Nanobody substitutions against a PD-(D/E)XK endonuclease-like domain-containing protein

The target is a PD-(D/E)XK endonuclease-like domain-containing protein: MKWNTKFNYPRSSRSNEDGMRKYLSGDEKYPSVTSILSLTKSEEDKASLELWKQRVGYKEANKIKTDASRRGTSLHSYIEDYLRGRVNDSFFESNEQYKNMAKVIIENGIKGKLDEIYGMEATLINPNDRYAGTADLIGIYKGNETIIDFKQANRPKKADYIQDYFLQLGAYTLAHNVVYKTNITLGVILLCTVDNLFQDFIIEGPELQMYQNLFLGRLKMFNGLKNSA

The starting nanobody, numbered sequentially along its chain: QVQLQESGGGLVQAGGSLRLSCAASGSISSSYMVDWDRQAPGKQRELVATILDPSDSLYADSVKGRFTISRDNAKNTVYLQMNSLKPEDTAVYYCNASTSREDEGPPDYWGQGTQVTVSS

Here is the predicted structure of the unmutated complex.
């Protein structure tokens, strides 16, 4: 895989303060994209999650979330190892669930489509709007500068139900364009379910700009919550 | 609250066809994702088919080309047409429905299941 060090993505210390993730840049601290989105969920979304926990049982709900989190971390690391060339003869010879899911993403979403890598696990800071996050992959995808996010899921997703994923892409592309003076207009979600079903979701042009603006709306709500605390 | 009821299961010879129905009580909007899962004895539950919207569906590789999921909003019912059935399709089939509010959790509603047995 071709790597291009055109942009120098910073290393940043991260901390958990007051139940949220923050990024350190000089003397400034920036709330994370995922914390902003988590803390600005609608009351309807919060109620729906609580009903699910009650139906399943709190212990089982916690296990499901913990298992999903571990699987996501392992899947991201495995894809990163593949793209960095950290492969051996047995790399694809595993039956582990997360490795099979990563293979699905590689075969269906990456091979023949990802042309060039600018960075992986790249810290992005928007000092103008004052937020930060970590993008999974930044590079050239099907000939276009793109931010790509890898997702695991227990079940297939409908685009209308994953708006927060598109808001993340909006936040990351906006930050990159501000800091590096790029014009990234393409964001991609590459998703695999535990049943090895692949989905991609592509947001581009005016639709991506809409999600950038919608994210800034969530950020405004977040800042209002901090002021009233 | 929504209740889901599967029907249409039974015993069929290999190569045969069945049509499963998932009828919903109460109001289910067309925005609900509806899946069919199956569980064979001693095996993990697996997703068979999902309907995302009227023109978009996903299928497990093991059933592609043989099974078709569809929705009739007027009847508040989702169907699974199963053709060219194989003994390996023998399982309890469950319908389930989900909203966008459950990112990592199981579906919001489950049916009781309907047995499909395919004899050789």

All structures and binding effects here were computed, not measured.

The first mutant combined tyrosine 32 to phenylalanine with proline 107 to tyrosine, and its predicted effect on binding was unfavorable. In CDR1, Phe32 gained a backbone hydrogen bond to target Tyr161. In CDR3, Tyr107 still lay against target Arg155 but lost proline's backbone bond to target Arg55, a possible cost. The starting design remained the parent.

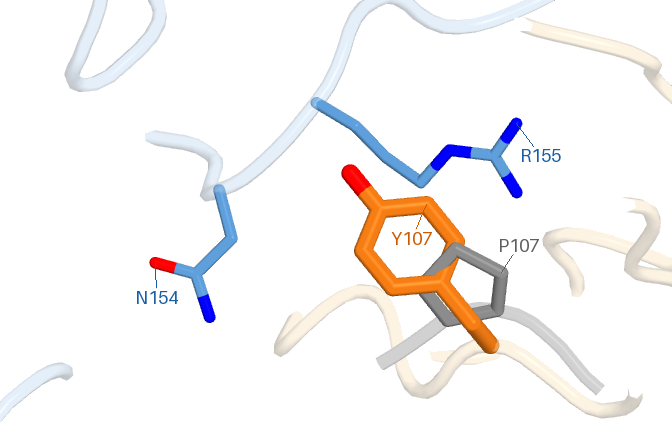
Proline 107 to tyrosine near target Asn154 and Arg155, with the old side chain gray, the new one orange and target residues blue. In every panel, a dashed line is a polar contact in that particular model; some don't hold up in repeat predictions, and the text doesn't count them.

With leucine 58 to proline and asparagine 96 to phenylalanine, predicted affinity fell far below the parent's. No reliable pose emerged. Leu58 in CDR2 had rested on target Pro156 and Gln199, while Asn96 only grazed target Arg155. Proline may have distorted the backbone, or phenylalanine may not have fitted.

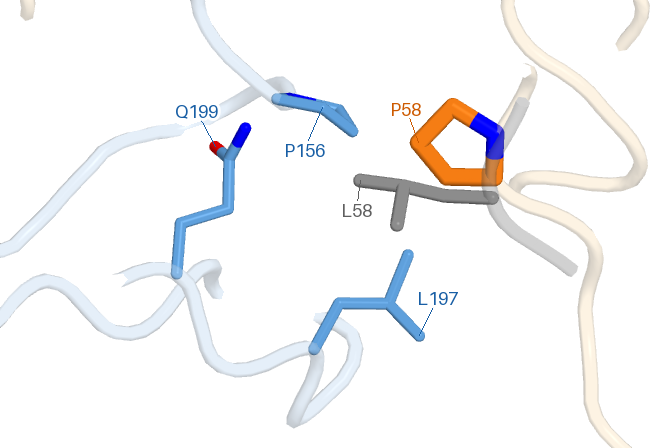
Leucine 58 to proline, with target Pro156, Leu197 and Gln199.

In the presence of arginine 101 to asparagine and glycine 105 to serine, both in CDR3, modelled binding appeared greatly diminished. The binder could not be placed with confidence. Neutral asparagine could not replace Arg101's salt bridges to target Glu44 and Asp45, and serine may have restricted a turn that needed glycine.

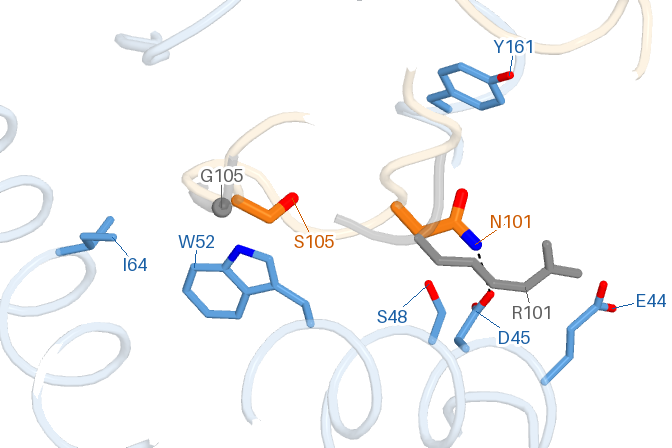
Arginine 101 to asparagine and glycine 105 to serine, with target Glu44, Asp45, Trp52 and nearby residues.

For glutamate 104 to tyrosine, proline 106 to isoleucine and aspartate 108 to glutamate, the predicted effect was favorable. Tyr104 kept the backbone bond to target Asn154 and added packing against the target's helical Trp52, Ile64, Lys65 and Ala68, a largely nonpolar patch suited to a ring. Ile106 traded target Trp52 and Val56 for Ile64, and the longer Glu108 reached a salt bridge with target Arg55. Any of the three could have contributed, and this mutant became the parent.

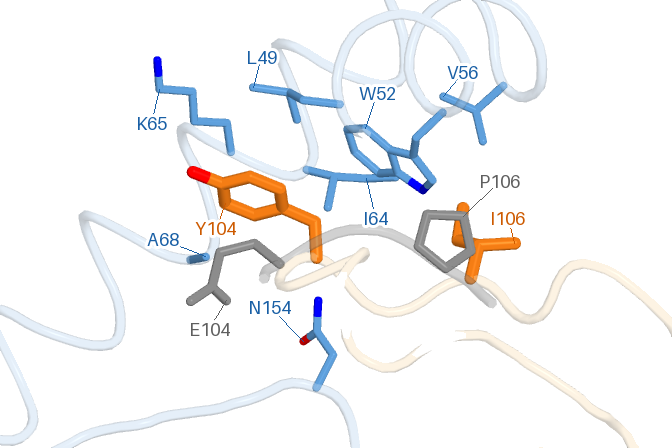
Glutamate 104 to tyrosine and proline 106 to isoleucine, with target Trp52, Ile64, Lys65, Ala68 and nearby residues.

With leucine 52 to threonine and proline 107 to histidine, predicted affinity decreased. Leu52 in CDR2 had leaned on target Lys158, which the shorter threonine hardly reached. His107 left target Arg155 for Ser48, and the binder's Arg101 lost its bridge to target Glu44. A looser hold on the target loop carrying Arg155 and Lys158 was a plausible cause.

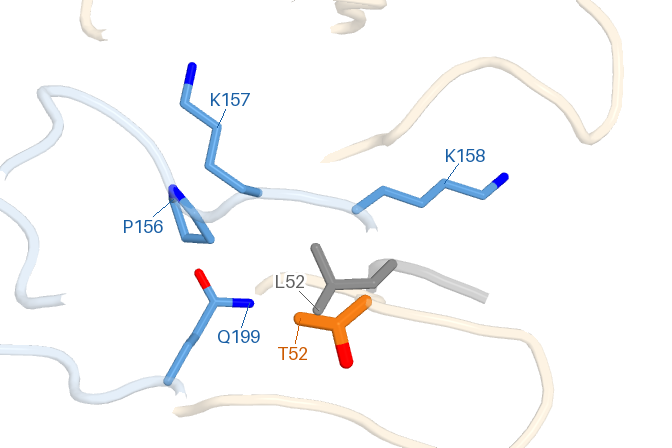
Leucine 52 to threonine, with target Pro156, Lys157, Lys158 and Gln199.

Given methionine 33 to tryptophan and glutamate 108 to tryptophan, modelled binding appeared much weaker, with no dependable pose. Met33 in CDR1 had fitted against target Pro156, Lys157 and Lys158, where a rigid double ring may have been too bulky. Trp108 also could not supply the charge that had paired with target Arg55.

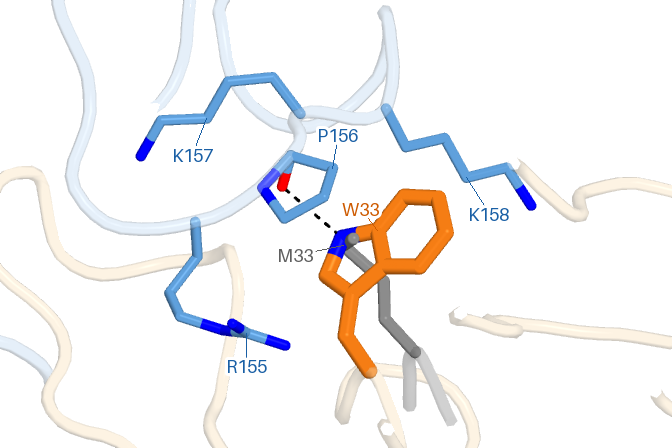
Methionine 33 to tryptophan, with target Arg155, Pro156, Lys157 and Lys158.

The predicted effect of leucine 52 to tryptophan plus tyrosine 104 to tryptophan was favorable. Where leucine had packed only against target Lys158, the binder's Trp52 also covered Pro156, Lys157 and Tyr161. Proline rings and the hydrocarbon stems of lysines make good surfaces for an aromatic. Trp104 kept tyrosine's contacts and added target Leu49, while binder Glu102 and Asp103 gained backbone bonds to target Lys157 and Asn154. Both tryptophans went into the new parent.

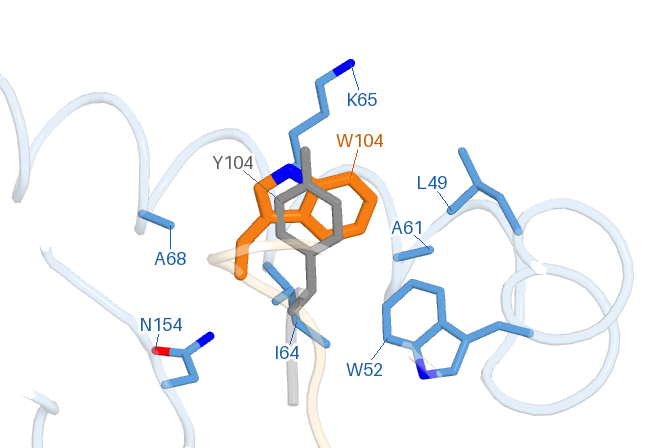
Tyrosine 104 to tryptophan, with target Leu49, Trp52, Ile64, Lys65, Ala68 and nearby residues.

With tryptophan 52 to glutamine, aspartate 103 to leucine and glutamate 108 to leucine, predicted affinity dropped steeply. Gln52 retained only target Lys158. Leu103 lost aspartate's hydrogen bonds to target Asn154 and Tyr165, and Leu108 touched target Arg55 without a salt bridge. Packing and polar contacts went together, so no single cause stood out.

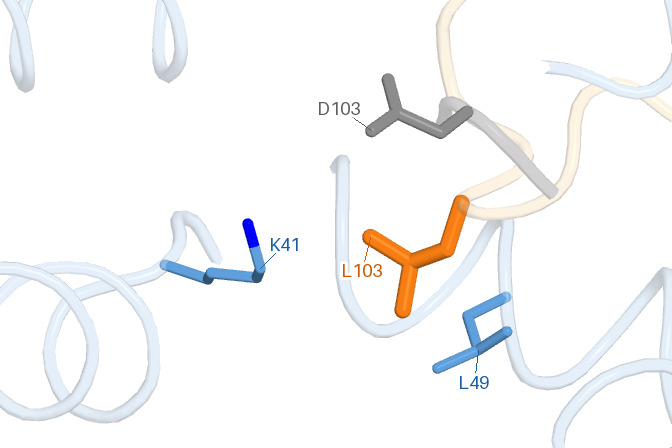
Aspartate 103 to leucine near target Lys41 and Leu49, with the old binder overlaid on the new pose.

In the presence of arginine 101 to glutamate and aspartate 103 to leucine, modelled binding appeared sharply reduced. Glu101 lay against target Tyr161, as arginine had. Leu103 exchanged target Asn154 and Tyr165 for the target's Trp52, and binder Asp53 lost its salt bridge to target Lys158, suggesting a shift that reached beyond CDR3.

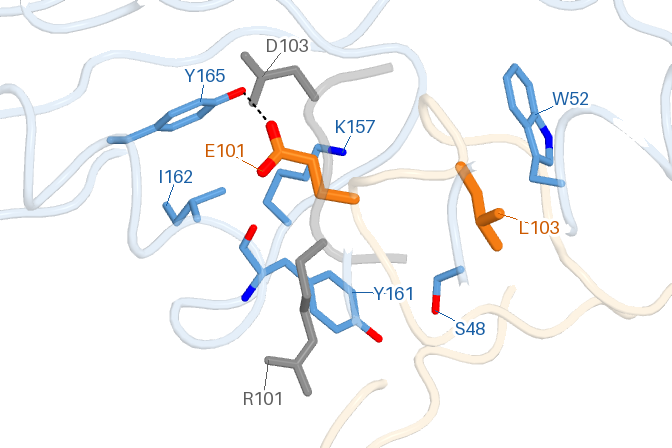
Aspartate 103 to leucine and arginine 101 to glutamate near target Trp52, Tyr161 and Tyr165, with the old binder overlaid on the new pose.

For tryptophan 52 to asparagine and proline 107 to aspartate, the predicted effect was strongly unfavorable. Asn52 hydrogen-bonded to target Lys158 but gave up Pro156, Lys157 and Tyr161. Asp107 lost proline's packing against target Arg155 and formed no salt bridge. Small polar groups seemed poor replacements for these rings.

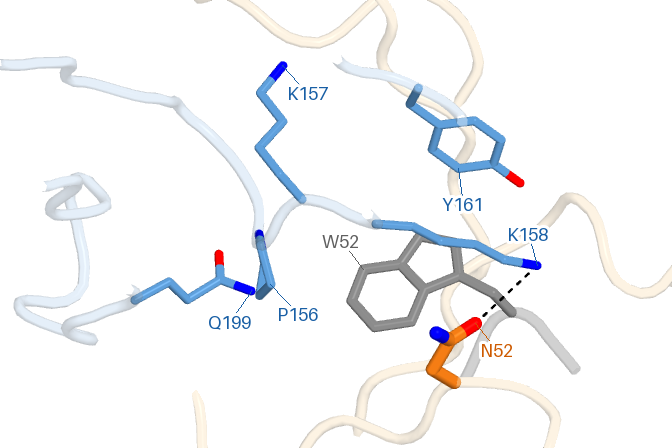
Tryptophan 52 to asparagine, with target Pro156, Lys157, Lys158, Tyr161 and Gln199.

With glutamate 102 to valine and aspartate 103 to tryptophan, predicted affinity roughly matched the parent's. Val102 preserved the packing against target Leu49 and the backbone bond to Lys157, so charge seemed dispensable there. Trp103 gave up target Asn154 and Tyr165 but settled against Ala68 and Gln152, perhaps in compensation. The parent was kept.

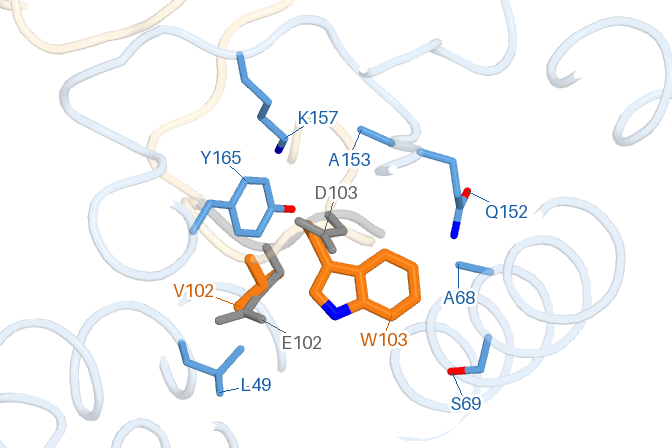
Aspartate 103 to tryptophan and glutamate 102 to valine, with target Leu49, Ala68, Gln152, Lys157 and nearby residues.

Given tryptophan 52 to aspartate, aspartate 53 to glutamine and aspartate 103 to valine, modelled binding appeared far weaker. Asp52 gained a salt bridge to target Lys158, but Gln53 lost one, and tryptophan's broad coverage was gone. Val103 merely brushed target Lys157, replacing neither of aspartate's hydrogen bonds.

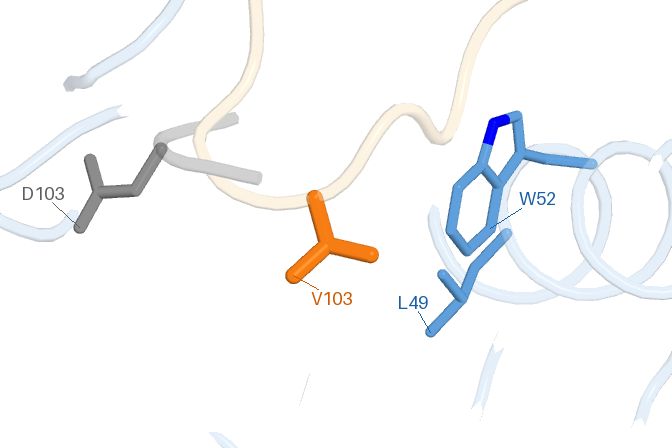
Aspartate 103 to valine near target Leu49 and Trp52, with the old binder overlaid on the new pose.

The predicted effect of serine 30 to aspartate with methionine 33 to isoleucine, both in CDR1, was favorable. Asp30 lost serine's backbone bond to target Tyr161, while Ile33 packed against that ring instead of methionine's latest partner, target Arg155. Binder Thr99 gained a hydrogen bond to target Arg55, and Arg101 a backbone bond to target Lys157. The local contacts did not clearly explain the gain. This became the parent.

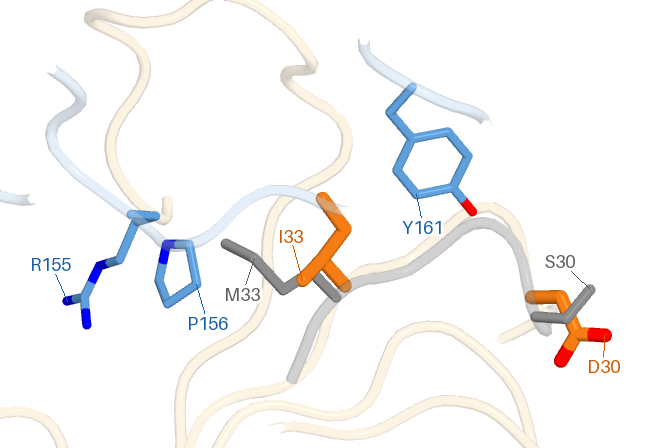
Methionine 33 to isoleucine and serine 30 to aspartate, with target Arg155, Pro156 and Tyr161.

With serine 98 to aspartate and tryptophan 104 to tyrosine, predicted affinity fell sharply, and no credible pose remained. Ser98 in CDR3 had only skimmed the target's Trp52. Since Tyr104 had been accommodated earlier, the new charge at 98 was the likelier culprit, though it was not tested alone.

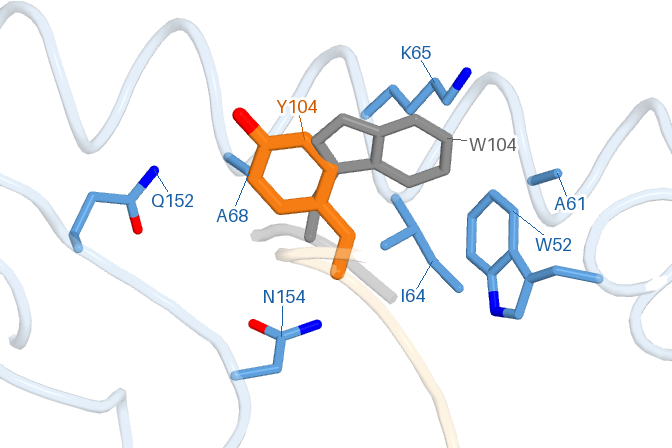
Tryptophan 104 to tyrosine, with target Trp52, Ile64, Lys65, Ala68 and nearby residues.

In the presence of aspartate 103 to glutamate and tryptophan 104 to tyrosine, modelled binding appeared diminished. Glu103 kept the charge but swapped the bonds to target Asn154 and Tyr165 for a backbone bond to Lys157. The smaller Tyr104 no longer reached target Leu49 or Ile64. Either loss could have mattered.

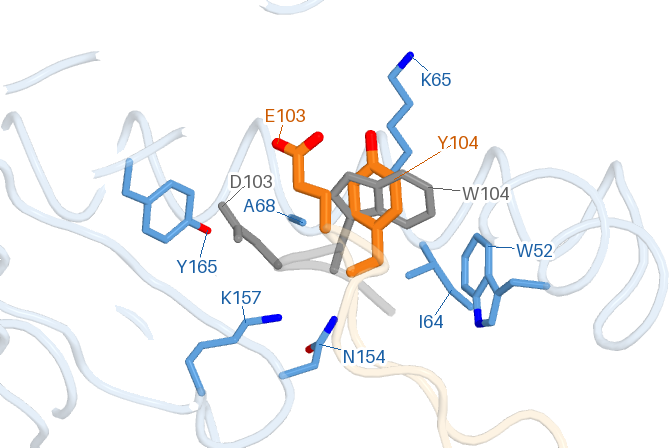
Tryptophan 104 to tyrosine and aspartate 103 to glutamate, with target Ile64, Asn154, Lys157, Tyr165 and nearby residues.

For glutamate 102 to aspartate and tryptophan 104 to tyrosine, the predicted effect was strongly unfavorable. Both smaller residues kept their backbone bonds but lost target Leu49. Binder Thr99, Ser100 and Asp103 also lost contacts, suggesting that CDR3 sat less well overall.

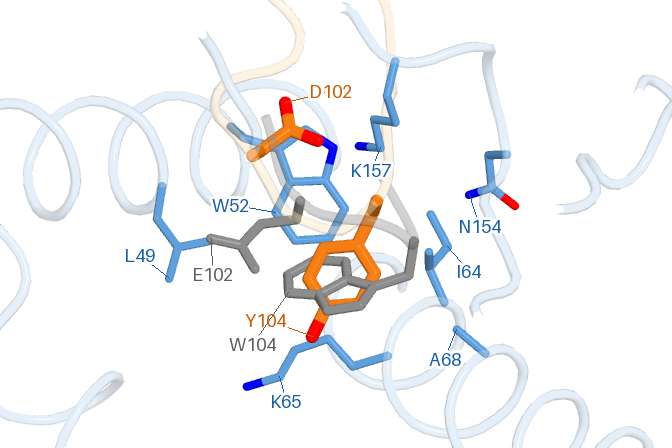
Tryptophan 104 to tyrosine and glutamate 102 to aspartate, with target Leu49, Asn154, Lys157 and nearby residues.

The best design carried Asp30, Ile33, Trp52, Trp104, Ile106 and Glu108, and was predicted to bind far better than the start, with a confident interface: QVQLQESGGGLVQAGGSLRLSCAASGSISDSYIVDWDRQAPGKQRELVATIWDPSDSLYADSVKGRFTISRDNAKNTVYLQMNSLKPEDTAVYYCNASTSREDWGIPEYWGQGTQVTVSS

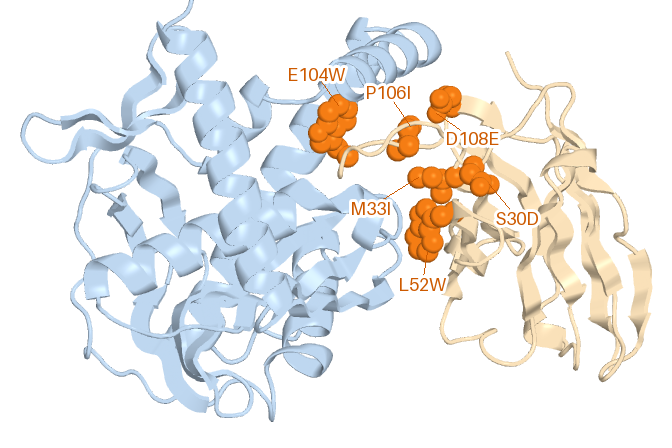
The final complex, with the target pale blue, the binder pale orange and substituted side chains as orange spheres.

Although no substitution was tested alone, the predictions favored two large aromatics on the binder: Trp104 on the target's helical patch from Leu49 to Ala68, and Trp52 across target Pro156, Lys157, Lys158 and Tyr161. Around them, they favored nonpolar packing from binder Ile33, Leu47, Leu58, Ile106 and Pro107. Binder acids met the target's basic residues, with Asp35 and Asp37 at Arg155, Asp53 and Asp56 at Lys158, and Glu108 at Arg55. Binder position 103 did well with aspartate bonded to target Asn154 and Tyr165, or with tryptophan alongside Val102.

The predictions disfavored mutants with small polar residues at binder position 52, a return to tyrosine at 104, leucine or valine at 103, tryptophan at 33, proline at 58 or aspartate at 98, as well as those replacing Arg101, Pro107 or the acid at 108.